User: How does a nanobody hold on to a surface where greasy side chains sit among charged ones? The target is a plasmid stabilization system protein from unclassified Bacteroidales.

Target sequence: MVIVWTAFANKSLNIIKEFYAETAGTKKAHEIERIIIRSVDILVRSPKIAPVEPFSQNVAQTFRALVVMRKFKIFYFTDDENDRVYIAYVWDCRRNPEILIKNIRKYYDK

Starting nanobody: QVQLQESGGGLVQPGGSLRLSCAASGSIFDSLIMGWYRQDPGKGRELVALINSVGIAAYAGSVKGRFTISRDNAKNTVYLEMSSLKPEDTAVYYCNAGRRDGGRVYNEFWGQGTQVTVSS

In silico complex, binder last:
């Protein structure tokens, strides 16, 4: 499988990085970013490691999520025909979950 | 280049436990996806467990809840803790290491294998 980061996934990661740079310093922000980026590499060999997220019933794509450091979810979906895994959204689990679904529909539902 | 050496295989009774170890050589261990595969005679190798560089693990359904993969980056070693062993776990177990090389190619390295036999 080839890992592809969507534009929105990159944006969401940058928002998290900026938050940590302001609240915990640049060194911590780079550490968090590195961990998140490295977390998805297992999807090359095990793209269906995570179960299907229940909210997938209500949106166009079938989303799965890796849980990272007990506080982030990395939402992704697979395209088996093209041998690709799309990293779609890096989510801070402390945020309002209504925002999660709203943004999923905005960026991944036509 | 990565070289892998497995150890810890042997004969065990059903319900027993074993711990496999795989020592890796080379300075790139911290960037590798490490794994265990197993093979019955006359069959292909099947995935048992994977662990990436940040400790996220994946398991085959047949071993989930019974086997635990872990890694010690300071010792360049990956472990497979096997518990509640069954006769169907009898196989040669291979250590595997791999990483993506800049894009499309996934480079893999294999150990020589260690025999696990579960027999009453």
């Amino acid at each position: 499988m080839v890992i592809v980061w969507t534009a929105f996934a990159n944006k969401s990661l940058n928002i998290i990085k900026e938050f940590y740079a302001e609240t915990a310093g640049t060194k911590k922000a780079h550490e968090i970013e590195r961990i998140i980026i490295r977390s998805v590499d297992i999807l090359v060999r095990s793209p269906k490691i995570a179960p299907v997220e229940p909210f997938s019933q209500n949106v166009a794509q079938t989303f799965r999520a890796l849980v990272v450091m007990r506080k982030f979810k990395i939402f992704y979906f697979t395209d088996d025909e093209n041998d690709r895994v799309y990293i779609a959204y890096v989510w801070d689990c402390r945020r309002n979950p209504e925002i999660l679904i709203k943004n999923i529909r905005k960026y991944y539902d036509k | 280049q990565v070289q892998l050496q497995e150890s810890g295989g042997g004969l065990v009774q059903p319900g027993g436990s074993l711990r496999l170890s795989c020592a890796a050589s080379g300075s790139i261990f911290d960037s590798l996806i490490m794994g265990w595969y197993r093979q019955d005679p006359g069959k292909g190798r099947e995935l048992v467990a994977l662990i990436n560089s940040v400790g996220i693990a994946a398991y085959a359904g047949s071993v989930k809840g019974r086997f635990t993969i872990s890694r010690d980056n300071a010792k360049n070693t990956v472990y497979l803790e096997m518990s509640s062993l069954k006769p169907e776990d009898t196989a040669v177990y291979y250590c595997n290491a791999g990483r993506r090389d800049g894009g499309r190619v996934y480079n893999e390295f294999w150990g020589q294998g260690t025999q696990v036999t579960v027999s009453s």

Advisor: It has to cover the nonpolar patches while leaving the charges a partner or access to water. With each chain numbered sequentially, the site is largely helical and includes target I35, R38, S39, D41, I42, V44 and R45. Each mutant is compared with the template, the best design so far. All structures and outcomes here are computed, and none has been confirmed by experiment.

User: Is S53E, in CDR2, likely to strengthen binding?

Advisor: No, it is predicted to weaken it greatly. Binder S53 only grazes target R38 and D41. Glutamate might pair with the arginine, but it also brings negative charge near the aspartate. The mutant has no reliable modelled pose, so repulsion is only a guess.

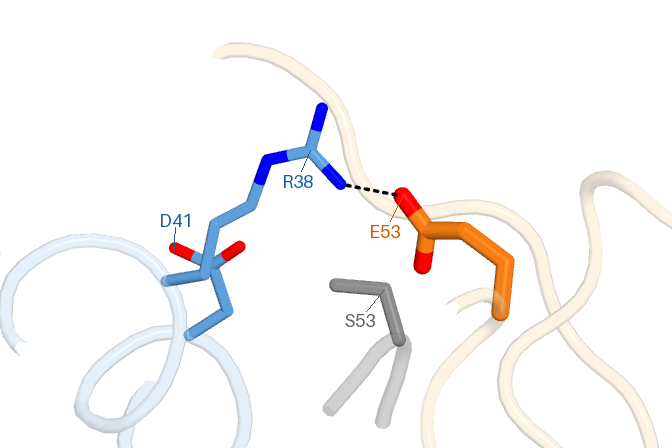
S53E near target R38 and D41, with the old side chain gray, the new one orange and target residues blue. These views use one predicted model apiece and draw its polar contacts as dashes; some don't hold up in repeat predictions, and the text doesn't count them.

User: Does G98L, in CDR3, leave the predicted affinity intact?

Advisor: No, predicted affinity rises sharply. Glycine makes no lasting contact, whereas leucine lies against target R45, which binder Y106 stops touching. Arginine has a hydrocarbon stem beneath its charged tip, and leucine plausibly covers it. G98L joins the template.

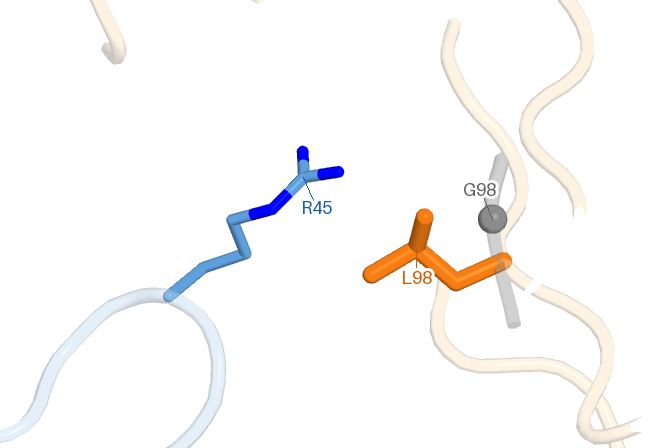
G98L beside target R45.

User: With I56Y in CDR2, would you expect a stronger or weaker binder?

Advisor: Weaker, by prediction. Binder I56 rests on target S39. Tyrosine instead reaches target L66 and hydrogen-bonds to the backbone of V67. The new contacts apparently do not repay the loss of the original fit.

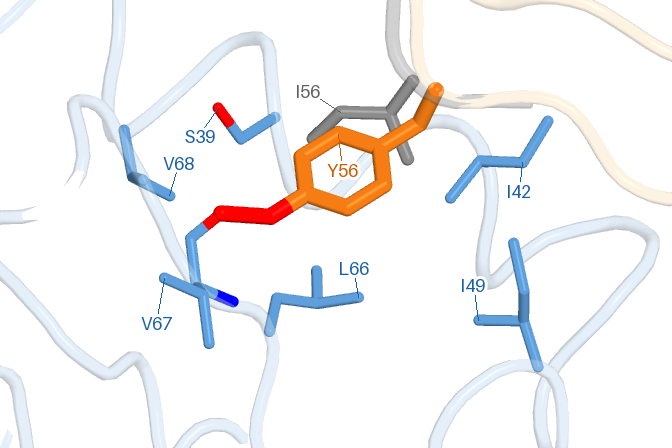
I56Y with target S39, I42, I49, L66, V67 and V68.

User: What is the expected outcome of L50I, in CDR2?

Advisor: Probably unchanged binding. Both isomers touch target I42 and R45, so either seems to supply the nonpolar surface needed. Binder I56 also picks up target I42, without evident benefit. The template keeps leucine.

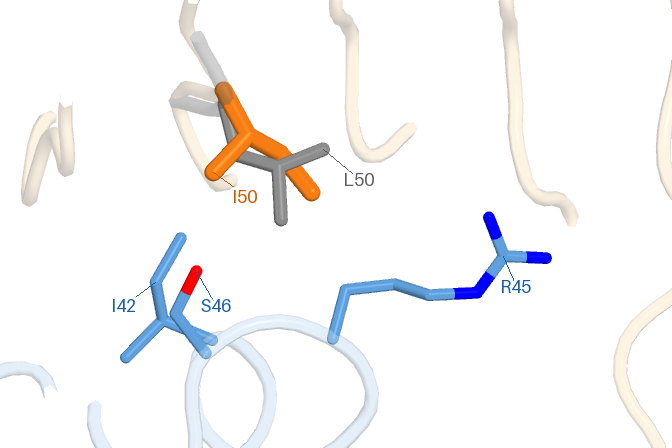
L50I with target I42, R45 and S46.

User: If I33Y went into CDR1, would the complex be more or less stable?

Advisor: Much less stable, the prediction says. Binder I33 sits against target D41, and with tyrosine no convincing arrangement emerges. The ring may be too large for that space.

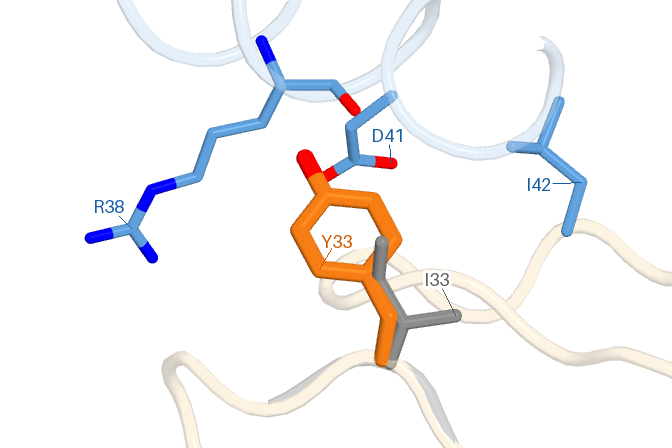
I33Y laid onto the earlier design's pose, with target R38, D41 and I42.

User: Does E108D, in CDR3, favour binding or disfavour it?

Advisor: It favours it in the model. Both acids form a salt bridge with target R45, so the contacts do not explain the gain. The shorter aspartate may simply suit the spacing. E108D is carried forward alongside G98L.

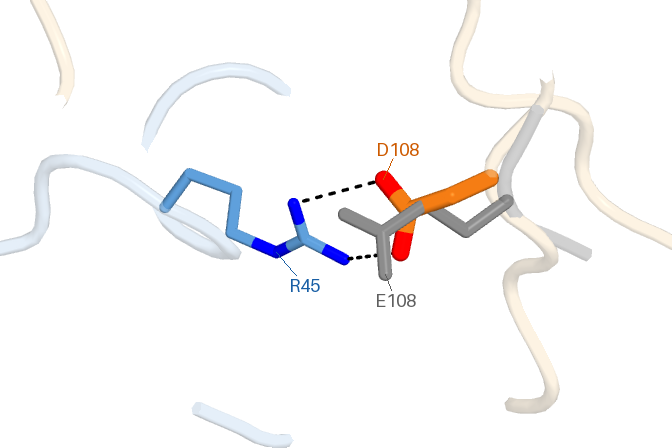
E108D beside target R45.

User: Is A58Y, in CDR2, likely to strengthen binding?

Advisor: No, it probably weakens it severely. The methyl group of binder A58 meets target I49, while the tyrosine mutant finds no dependable pose. Where a methyl already reaches the target, there may be little room for a ring.

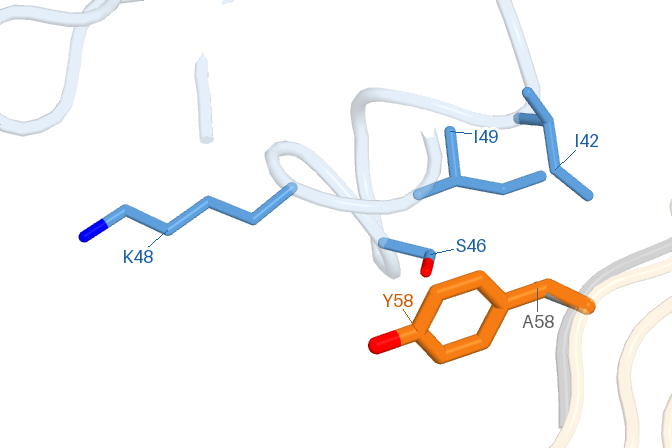
A58Y laid onto the earlier design's pose, with target I42, S46, K48 and I49.

User: Now that the template carries E108D, does I56Y leave the predicted affinity intact?

Advisor: No, predicted affinity drops steeply. Tyrosine again trades target S39 for L66 and a hydrogen bond to the V67 backbone. The contacts do not show why the penalty is larger this time.

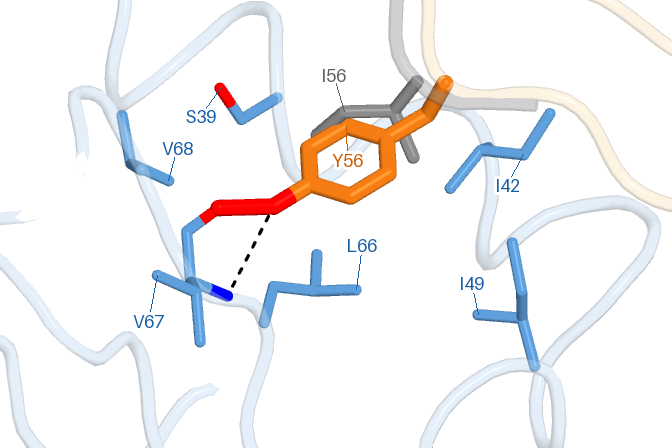
I56Y on the updated template, with target S39, I42, I49, L66, V67 and V68.

User: Would V54I, in CDR2, give a stronger or weaker binder?

Advisor: Weaker, as computed. Isoleucine touches target I35, R38 and S39 just as valine does, but binder N52 loses its hydrogen bond to the S39 backbone. The extra carbon may nudge the loop out of position.

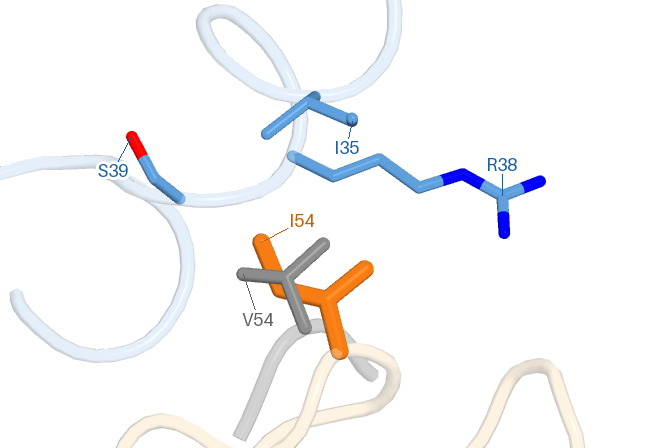
V54I with target I35, R38 and S39.

User: What outcome is expected for S31N, in CDR1?

Advisor: Binding probably stays about the same. Serine has no persistent partner, and asparagine adds a hydrogen bond to target R38. Such a bond may merely replace one with water. The template keeps serine.

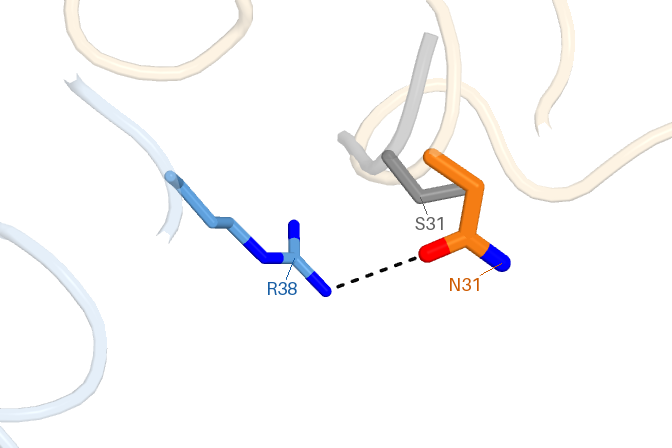
S31N beside target R38.

User: Would V54W make the complex more or less stable?

Advisor: Far less stable, by prediction. Valine nestles against target I35, R38 and S39, whereas tryptophan yields no trustworthy pose. Taken with V54I, this suggests that the space tolerates little beyond valine.

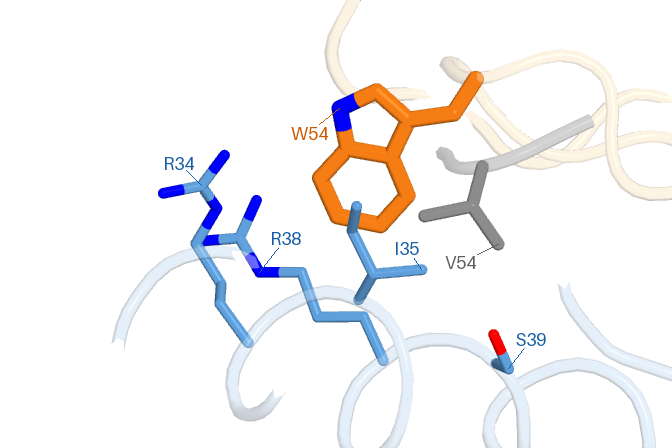
V54W with target R34, I35, R38 and S39.

User: Is N52M, in CDR2, favourable or unfavourable for binding?

Advisor: It is predicted to be strongly unfavourable. Binder N52 hydrogen-bonds to target D41 and to the backbone of R38 and S39, while also touching I42. Methionine cannot reproduce that polar network, which may be why the mutant settles into no clear pose.

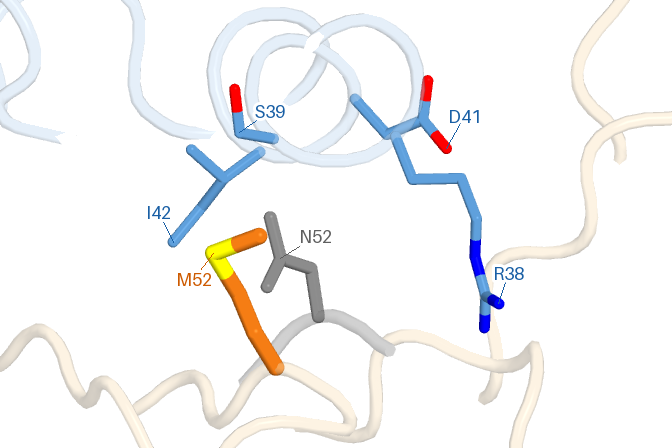
N52M with target R38, S39, D41 and I42.

User: Is R100I, in CDR3, likely to strengthen binding?

Advisor: Yes, likely. Binder R100 has no stable contact in this template, while isoleucine lies against target D41 and V44. Binder I33 also gains target I42, and binder G103 forms a backbone-to-backbone hydrogen bond with I3 on a target strand. In exchange, binder Y106 leaves target V44, and binder D108 loses its salt bridge to target R45. A compact nonpolar side chain seems to seat the loop better overall. R100I enters the template.

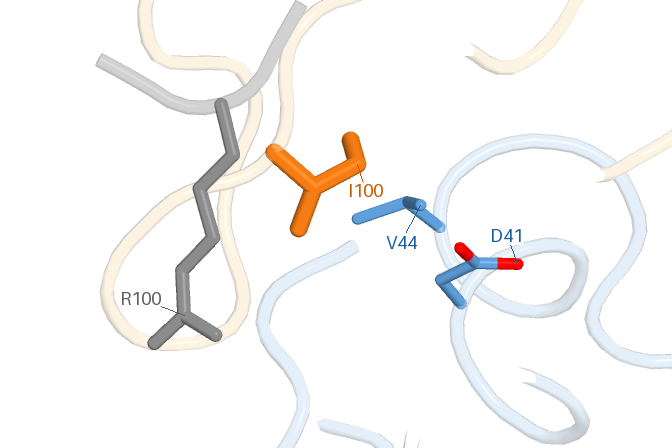
R100I with target D41 and V44.

User: Does R104P, also in CDR3, preserve the predicted affinity?

Advisor: No, predicted affinity falls. Binder R104 leans on target V2. Proline gives up that contact, and the bond between binder G103 and target I3 disappears too. Its ring restricts the backbone and may pull the loop off the strand. Binder Y37 gains a hydrogen bond to target R45, and binder N52 and Y106 gain close contact with target D41 and V44 respectively, but these do not compensate.

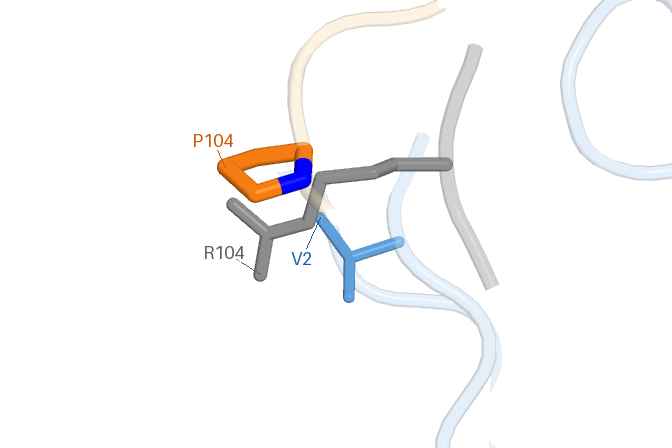
R104P near target V2, with the old binder laid onto the new pose.

User: Would you call I33V a stronger or weaker binder?

Advisor: Neither; it is predicted to be comparable. Valine keeps target D41 but loses I42, which binder I56 picks up, and binder Y37 hydrogen-bonds to target R45. Given the tyrosine result, the position seems to accept shrinking more readily than added bulk. Isoleucine stays.

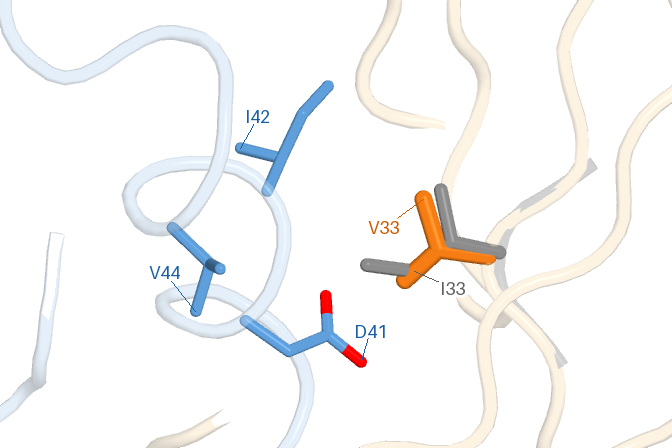
I33V with target D41, I42 and V44.

User: With R100I in the template, what is the expected outcome of I56Y?

Advisor: Probably much diminished binding. Tyrosine leaves target S39 for I49, L66 and a hydrogen bond to the V67 backbone, while binder V54 loses target I35. In every template tested, the ring reaches new partners yet fares worse, suggesting that the compact fit near S39 matters more.

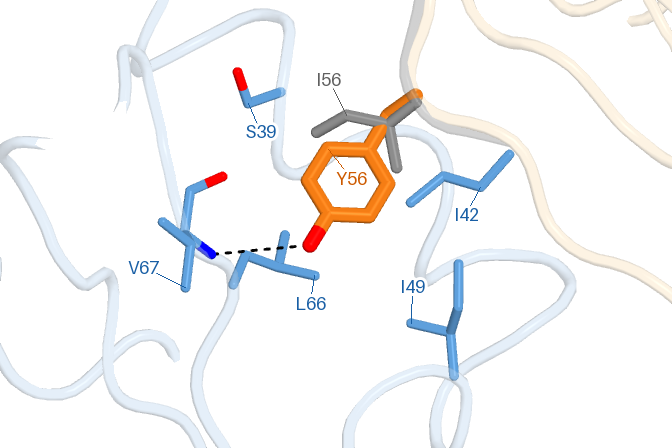
I56Y on the template carrying R100I, with target S39, I42, I49, L66 and V67.

User: Which design comes out best overall?

Advisor: G98L+R100I+E108D, with every swap in CDR3. It is predicted to bind far better than the starting nanobody, and its interface is modelled with confidence.

Final nanobody: QVQLQESGGGLVQPGGSLRLSCAASGSIFDSLIMGWYRQDPGKGRELVALINSVGIAAYAGSVKGRFTISRDNAKNTVYLEMSSLKPEDTAVYYCNALRIDGGRVYNDFWGQGTQVTVSS

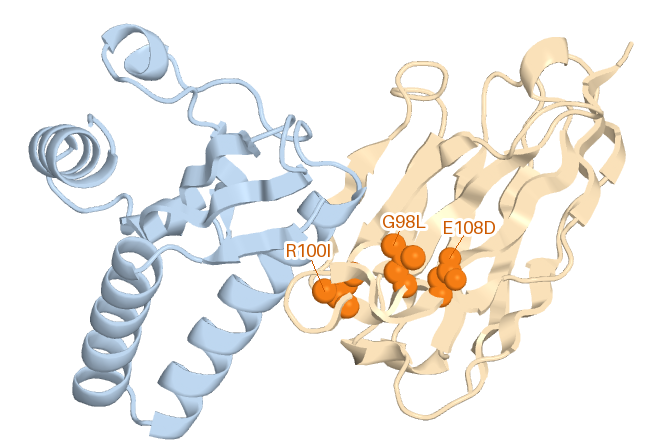
The whole final complex, with the target pale blue, the binder pale orange and the side chains that differ from the start as orange spheres.

User: What does this target want from a binder?

Advisor: The predictions favour a polar anchor surrounded by modest nonpolar side chains. The anchor is binder N52, bonded to target D41 and the backbone of R38 and S39. Around it, binder position 54 prefers valine against target I35, R38 and S39, position 56 isoleucine against S39, and position 58 alanine against I49. Position 50 accepts leucine or isoleucine against target I42 and R45, and position 33 isoleucine or valine against D41.

In CDR3, they favour leucine at 98 on target R45 and isoleucine at 100 on target D41 and V44, with binder G103 and R104 lying along target I3 and V2. Aspartate at 108 helps when introduced, although its salt bridge is absent from the final model.

They disfavour the aromatic rings tried at binder positions 33, 54, 56 and 58, even isoleucine at 54, and also glutamate at 53, methionine at 52 and proline at 104. An added hydrogen bond does not by itself promise better predicted binding. The clearest gains come from placing an aliphatic side chain where the binder had no lasting contact.